The target was phosphoribosyl-ATP pyrophosphatase from Chloroflexota, or possibly one domain of it: MLDELFAVIRDRQRELPEGSYTAQLLNEGIGRIAQKVIEEAGETAIAAVQGNQEHLPKEVADLLYHTLVLLAASGVTPQSVYDELRERRA

The starting binder was a 118-residue nanobody: QVQLQESGGGLVQAGGSLRLSCAASGTIDESDDMGWYRQAPGKEREFVATISWRGRTNYADSVKGRFTISRDNAKNTVYLQMNSLKPEDTAVYYCAVDRPGPYGYNYWGQGTQVTVSS

Predicted structure:
């Protein structure tokens, strides 16, 4: 799931198709991407605190997506994140 | 599809105010942000402000405290109140709907010219 999503994001980064939200976000740069990550994290927290079970998955999905865009813009792969989590199990 | 129509642009002296409006037709869902971007001659389009379906706002640092974004969900309309205008605010202002996601799309209006004279 996340690897497949990242591959699509990398395709958008390479192709930069007109009208694509992902391409536009990457063109705006790391500062704007970081702002979106913070926004979606805040919306996720609010949905959780309010007990809004219908909205929470949507906000988490937006957060995960924007985090992957941040990784792509930073030249970091999701595998590096998985490797870090794996290390912590040891 | 979403179609966007801006209005309210024009010529104003520095220190003045303008109010931009943008009406959206078509389907807007709760994950979509509405917003304003601007493009000055010879520059790339830059972010100005966004507002979420539930009213959360974000502003570029250059306009904080001077510009206010609002939306009327019943009318699918977003507004930008621009106060204390400066010559550097001169640009074509574009209304946008931002649909997030890897298959998401940005919808753009045709733009409205704002010119701030000294």
């Amino acid at each position: 799931m996340l690897d497949e999503l990242f591959a699509v994001i990398r395709d958008r980064q390479r192709e930069l198709p007109e009208g694509s939200y992902t391409a536009q976000l990457l063109n705006e740069g790391i500062g704007r991407i970081a702002q979106k990550v913070i926004e979606e994290a805040g919306e996720t927290a609010i949905a959780a605190v309010q007990g809004n079970q219908e909205h929470l998955p949507k906000e988490v999905a937006d957060l995960l997506y924007h985090t992957l865009v941040l990784l792509a813009a930073s030249g970091v792969t999701p595998q590096s994140v998985y490797d870090e989590l794996r290390e912590r199990r040891a | 599809q979403v179609q966007l129509q801006e209005s309210g642009g024009g010529l104003v002296q520095a220190g003045g105010s303008l109010r931009l409006s943008c009406a959206a037709s078509g389907t807007i869902d709760e994950s979509d942000d509405m917003g304003w971007y601007r493009q000055a001659p010879g520059k790339e389009r830059e972010f100005v402000a966004t507002i979420s379906w539930r009213g959360r706002t974000n502003y570029a640092d250059s306009v904080k405290g001077r510009f206010t974004i609002s939306r009327d969900n019943a009318k699918n309309t977003v507004y930008l109140q621009m106060n204390s205008l400066k010559p550097e605010d001169t640009a074509v202002y574009y209304c946008a709907v931002d649909r997030p996601g890897p298959y998401g799309y940005n919808y753009w209006g045709q733009g409205t010219q704002v010119t701030v004279s000294s």

The site was mostly helical, taking in the target's Leu5, Val8, Arg12, Tyr21, Thr22 and Tyr65, a charge-rich stretch from Glu28 to Glu43, and a loop from Glu18 to Ser20. Numbering runs sequentially along each chain, without an antibody scheme.

Every structure and effect here was computed by a prediction model, not measured. Each variant was built on the best design so far, called the template, and compared with it.

What happened to predicted binding with Arg56 to Trp was that it rose sharply. The starting nanobody could not be placed reliably on the target, but now Trp56, in CDR2, lay against the target's Ile38, Glu39, Gly42 and Glu43. Glycine leaves a shallow hollow on a helix, which plausibly suited a broad, flat ring. This variant became the template.

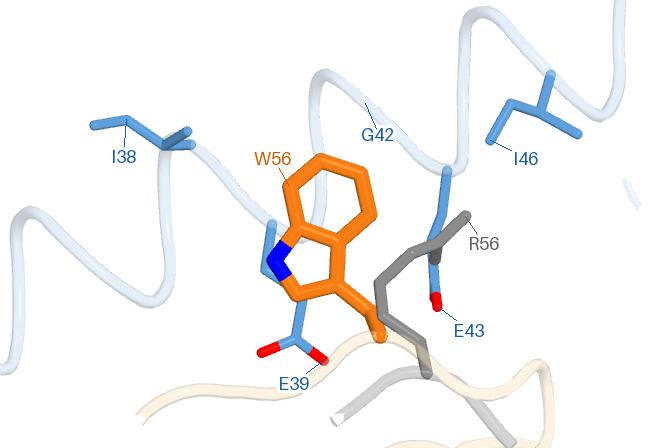
Arg56 to Trp, with the old side chain in gray, the new one in orange, and target residues Ile38, Glu39, Gly42 and Glu43 in blue. Throughout, dashed lines are the polar contacts of just the one model drawn; the text follows the consensus of the predictions, so the two can differ.

In this binder, Arg99 to Lys, Tyr103 to His, Gly104 to Asp and Tyr105 to Phe, all in CDR3, greatly reduced predicted binding. Asp104 gained a salt bridge to the target's Arg12, but His103 let go of target Val8, and the binder's Gly101 lost its backbone hydrogen bonds to Thr22 and Tyr65. The new contacts may have come at the cost of the loop's fit.

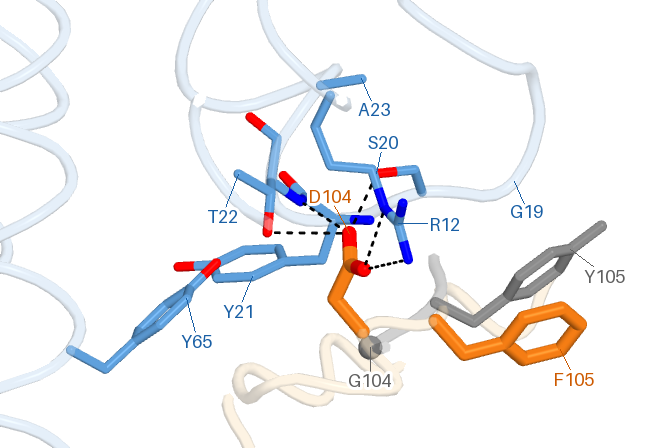
Gly104 to Asp and Tyr105 to Phe, near target Arg12, Gly19, Ser20, Tyr21 and Thr22.

Here's my read on Ser52 to Gln with Gly104 to Ser: probably a loss in affinity, as modelled. Ser104 kept the backbone bond to target Tyr21. In CDR2, the longer Gln52 bonded to target Glu39 instead of Glu43, while Trp56 traded target Ile38 for Ile46, suggesting that the loop had shifted.

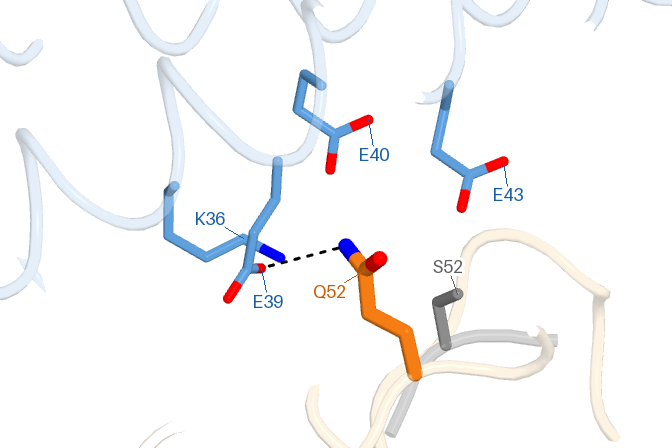
Ser52 to Gln, near target Glu39 and Glu43.

With Arg99 to Trp, predicted binding went down steeply. This CDR3 arginine had only grazed the target's Tyr21, yet the variant had no dependable placement. The ring may have been too bulky, though the old contacts did not explain such a drop.

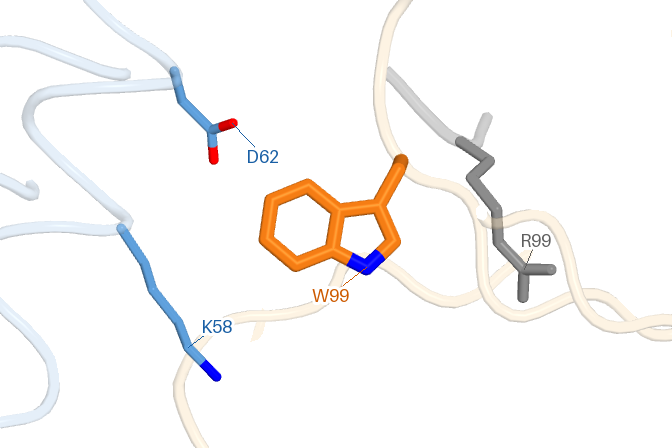
Arg99 to Trp, with target Lys58 and Asp62.

Thr50 to Gln together with Asp98 to Phe reduced computed binding. Gln50, in CDR2, hydrogen-bonded to the target's Arg32, which threonine had scarcely reached, and Phe98, in CDR3, rested on target Tyr21 as aspartate had. Nothing in those contacts accounted for the loss.

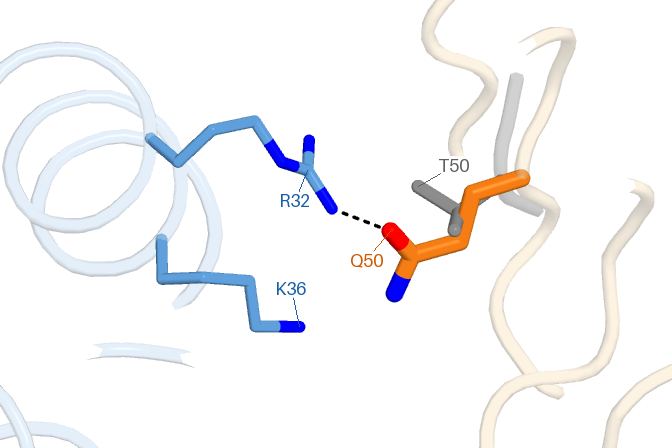
Thr50 to Gln, beside target Arg32 and Lys36.

My read on Arg54 to Ser with Asp98 to Leu was a predicted gain in affinity. Arg54, in CDR2, had leaned on the target's His55, whereas the small serine hydrogen-bonded to Glu43. Leu98 kept the contact with target Tyr21, offering that ring a nonpolar neighbor in place of a charge. Either mutation could have helped, and both entered the template.

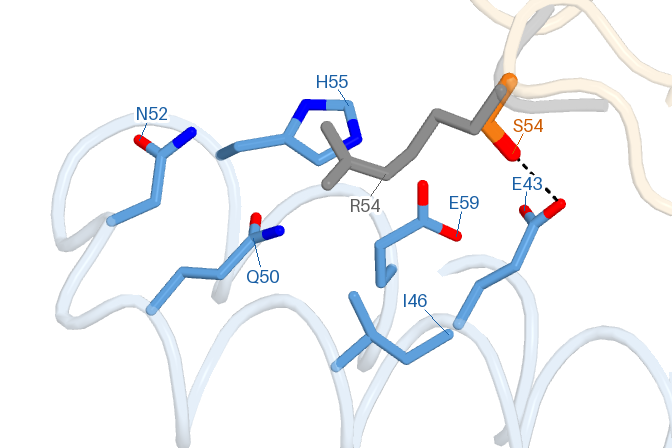
Arg54 to Ser, near target Glu43 and His55.

What happened with Pro102 to Tyr and Asn106 to Ser was that modelled binding fell a long way. Pro102, in CDR3, had nestled against the target's Leu5, Val8 and Tyr65. Tyrosine lost the Tyr65 contact, as did the neighboring Gly101, and Ser106 gave up packing on target Tyr21 while bonding to Gln24. Proline's rigid ring may have been shaping the turn.

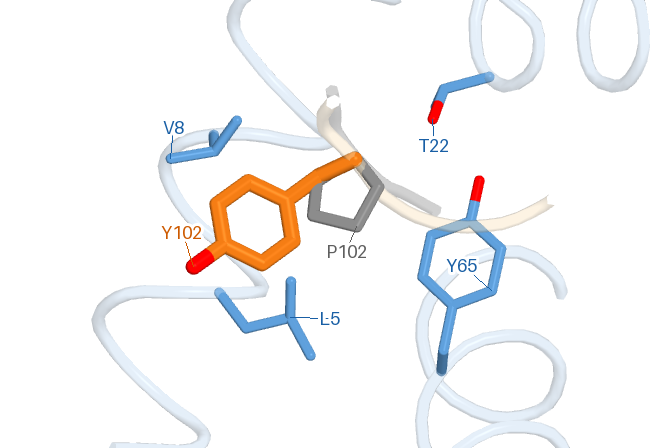
Pro102 to Tyr, among target Leu5, Val8, Thr22 and Tyr65.

In this binder, Glu30 to Lys, Ser52 to Leu, Pro100 to Ser and Pro102 to Ser cut predicted binding severely, leaving no trustworthy pose. Leucine could not reproduce Ser52's hydrogen bond to target Glu43. The prolines had covered the target's Tyr21 and its patch around Val8, so serines probably sacrificed both packing and stiffness.

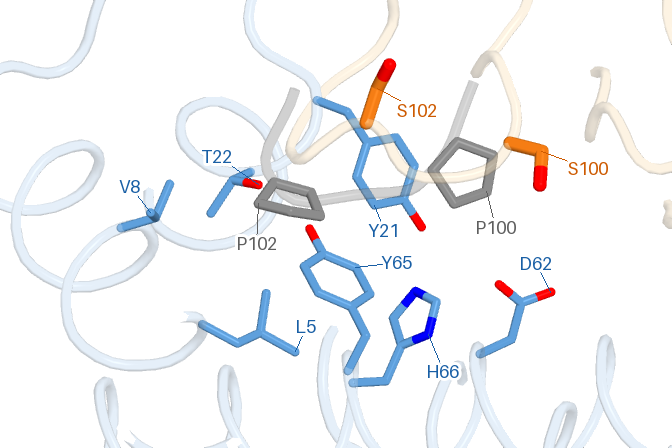
Pro102 to Ser and Pro100 to Ser, laid onto the template's pose near target Leu5, Val8, Tyr21 and Tyr65.

I read Arg99 to Pro with Gly101 to Tyr as a large loss in expected affinity. Gly101's backbone had hydrogen-bonded to the target's Thr22 and Tyr65, but tyrosine merely brushed them, and the binder's Pro102 lost its bond to Arg12. Glycine permits close approaches and unusual backbone angles, which this turn may have needed.

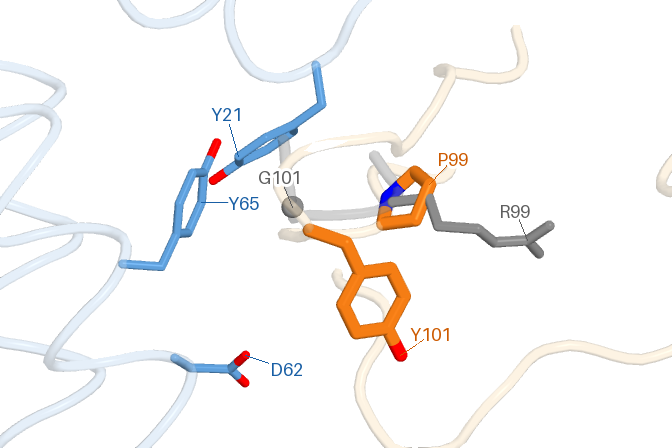
Gly101 to Tyr and Arg99 to Pro, with target Tyr21, Asp62 and Tyr65.

With Ser31 to Arg, Leu98 to Phe, Arg99 to Val and Gly101 to Met, computed binding dropped sharply. The first three positions kept much the same contacts. Met101 lost the backbone bonds to target Thr22 and Tyr65, making it the likeliest cause.

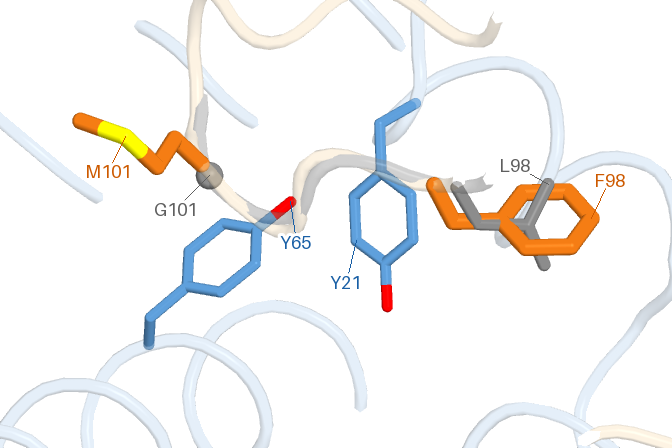
Gly101 to Met and Leu98 to Phe, beside target Tyr21 and Tyr65.

Pairing Ser54 to Leu with Gly101 to Met greatly reduced predicted binding. Leu54 touched the target's Glu43 but had no hydroxyl to bond with it, and Met101 again forfeited glycine's backbone bonds. Both loops lost polar anchors, so the blame could not be divided.

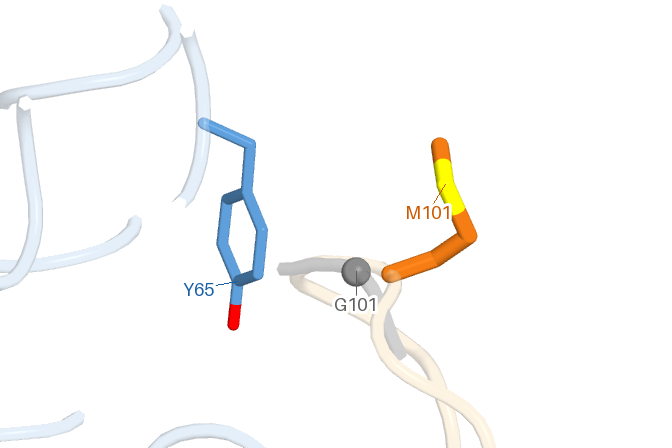
Gly101 to Met, next to target Tyr65.

Here's my read on Tyr103 to Glu: probably no real difference in modelled affinity. The CDR3 tyrosine had rested on the target's Val8, while glutamate formed a salt bridge with Arg12. One interaction apparently paid for the other, and the template kept its tyrosine.

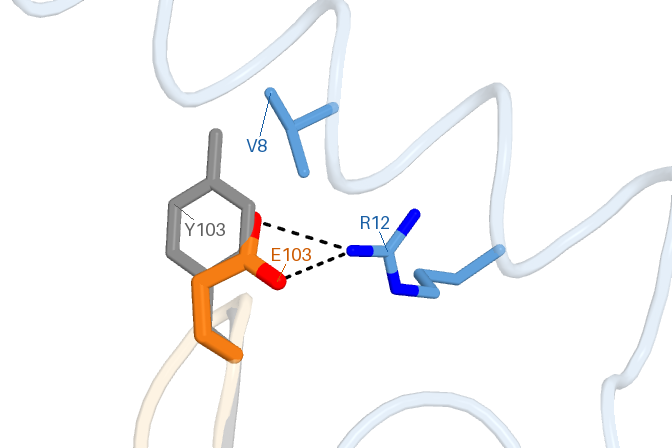
Tyr103 to Glu, with target Val8 and Arg12.

What happened with Asn58 to Gln, Arg99 to Ile, Gly101 to Phe and Tyr103 to Trp was that predicted binding plunged. Gln58, in CDR2, added hydrogen bonds to the target's Arg32 and Gln35, and Trp103 reached target Leu5. However, Phe101 lacked glycine's backbone bonds, and the binder's Tyr59 lost its own to Gln35. The added contacts seemingly could not compensate.

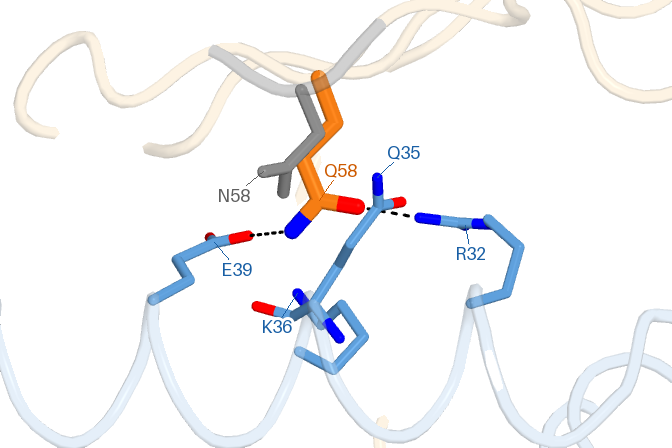
Asn58 to Gln, near target Arg32, Gln35 and Glu39.

In this binder, Asp33 to Asn, Pro100 to Tyr, Gly104 to Lys and Asn106 to Ser heavily reduced computed binding, and no convincing complex emerged. Asp33, in CDR1, had formed a salt bridge with the target's Lys36, which neutral asparagine could not make. The other three had all contacted target Tyr21, so several supports may have gone at once.

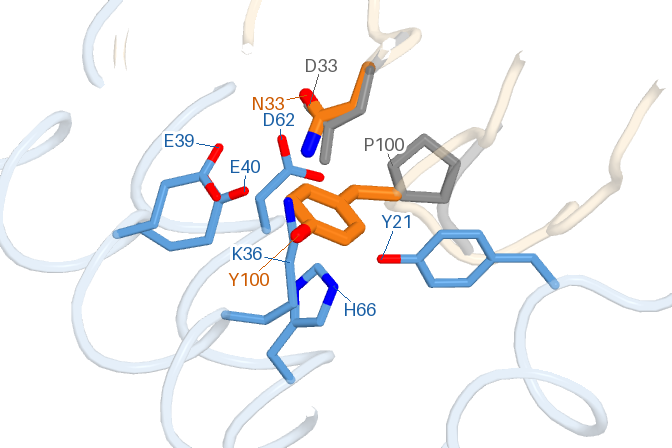
Pro100 to Tyr and Asp33 to Asn, overlaid on the template's pose near target Tyr21, Lys36 and Glu39.

My read on Arg99 to Lys alone was essentially unchanged predicted affinity. Both side chains only skimmed the target's Tyr21. Unlike tryptophan, lysine preserved a flexible, positively charged chain, which may be why it was tolerated. The template stayed as it was.

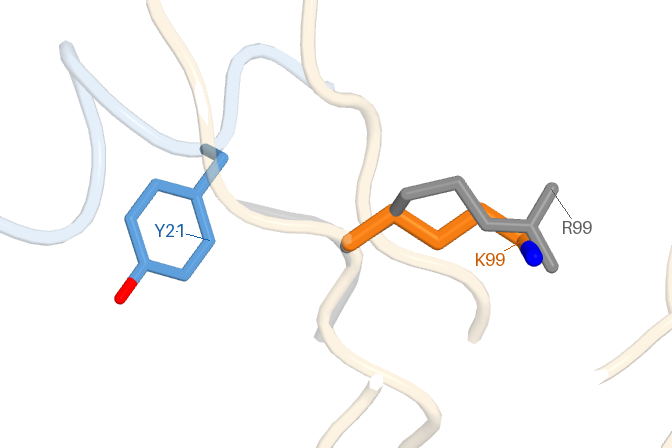
Arg99 to Lys, beside target Tyr21.

With Asn58 to Ala, Arg99 to Lys, Tyr103 to Lys and Tyr105 to Phe, modelled binding went far down, and the nanobody's position became uncertain. Alanine removed the amide that had bonded to target Glu39, and Lys103 may have been repelled by target Arg12. Lys99, harmless alone, was a less likely cause.

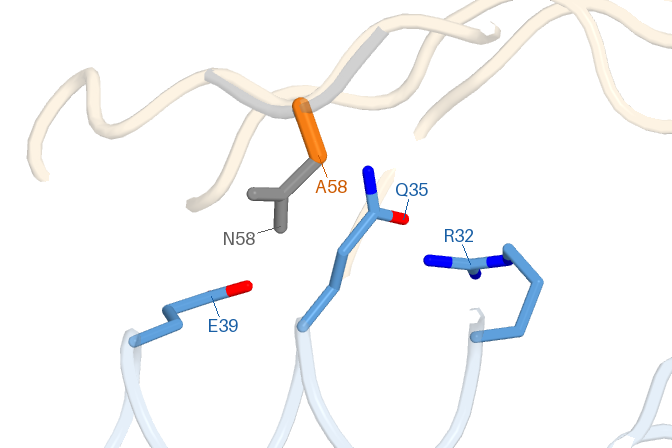
Asn58 to Ala, placed on the template's pose near target Arg32, Gln35 and Glu39.

Combining Glu30 to Ser, Trp56 to Ile, Arg99 to Pro and Tyr105 to Trp reduced predicted binding. Trp105 extended its packing to the target's Glu18, but Ile56 no longer reached target Ile38, and the binder's Tyr59 lost its backbone bond to Gln35. Isoleucine probably covered the helix less well than the wide ring had.

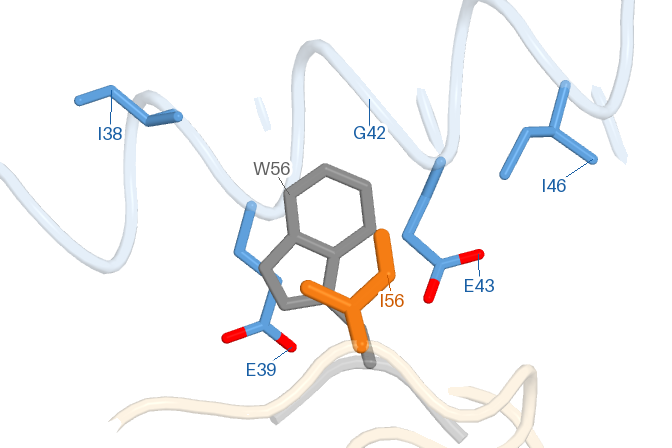
Trp56 to Ile, with target Ile38, Glu39, Gly42 and Glu43.

I read Glu30 to Asp, Ser52 to Asn, Thr57 to Ala and Arg99 to Lys as a gain in expected affinity. Asn52 hydrogen-bonded to both Glu39 and Glu43 on the target, where serine and glutamine had each reached only one. The other mutated positions made little or no contact, and Trp56 slipped off Glu43. That left Asn52 as the likely, though unisolated, contributor. All four mutations joined the template.

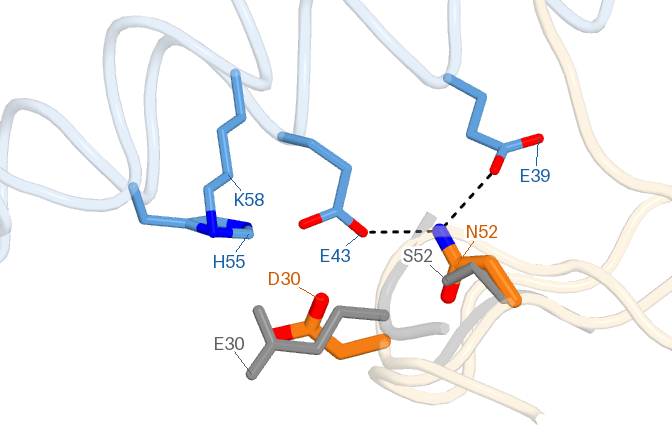
Ser52 to Asn and Glu30 to Asp, with target Glu39, Glu43, His55 and Lys58.

What happened to predicted binding with Asp33 to Tyr was that it went down. Tyrosine packed against the target's Tyr21 and Lys36 and hydrogen-bonded to Lys36 and Glu40, but the salt bridge to Lys36 was gone. That charge pair was apparently worth more, even though aspartate sat near the target's negative Glu39.

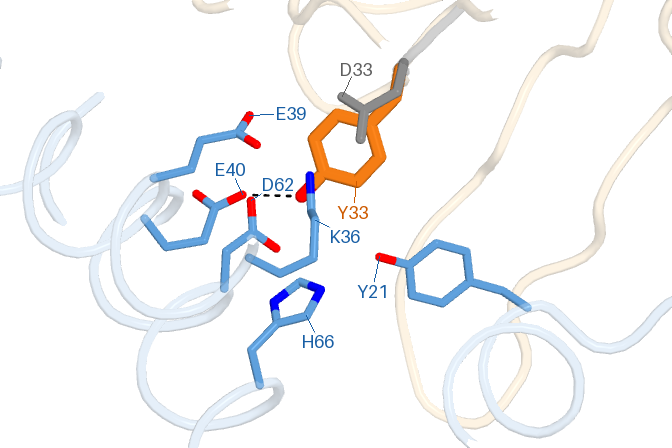
Asp33 to Tyr, among target Tyr21, Lys36, Glu39 and Glu40.

The best design overall carried Glu30 to Asp, Ser52 to Asn, Arg54 to Ser, Arg56 to Trp, Thr57 to Ala, Asp98 to Leu and Arg99 to Lys. It had a confidently modelled interface and was predicted to bind far better than the start.

Its sequence was: QVQLQESGGGLVQAGGSLRLSCAASGTIDDSDDMGWYRQAPGKEREFVATINWSGWANYADSVKGRFTISRDNAKNTVYLQMNSLKPEDTAVYYCAVLKPGPYGYNYWGQGTQVTVSS

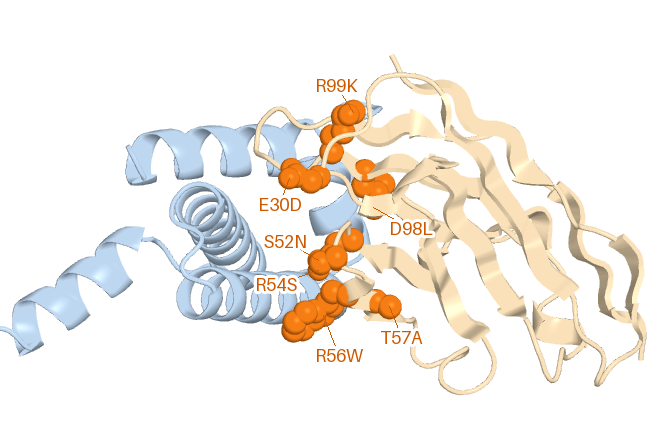
The whole final complex, with the target in pale blue, the binder in pale orange, and side chains that differ from the start as orange spheres.

Against this target, the predictions favored a broad aromatic at binder position 56, lying over the target's Ile38 and Gly42. Around it they favored short hydrogen-bond donors, Asn52, Ser54 and Asn58, facing target Glu39 and Glu43, plus a negative charge at 33 for target Lys36. The framework's Tyr37 and Phe47, never varied, met target Glu28 and Arg32.

In CDR3, they favored a closely fitting backbone: Leu98 and Pro100 on target Tyr21, Gly101 bonded to Thr22 and Tyr65, Pro102 on Leu5 and Val8, and Gly104 and Asn106 bonded to the target's main chain. Position 103 accepted tyrosine or glutamate, and 99 arginine or lysine. The things to avoid were tryptophan at 99, tyrosine at 33 and, judging from combined mutations, a large side chain at 101 or replacement of the prolines. Extra contacts were a poor guide to predicted affinity when they came at the expense of existing backbone hydrogen bonds.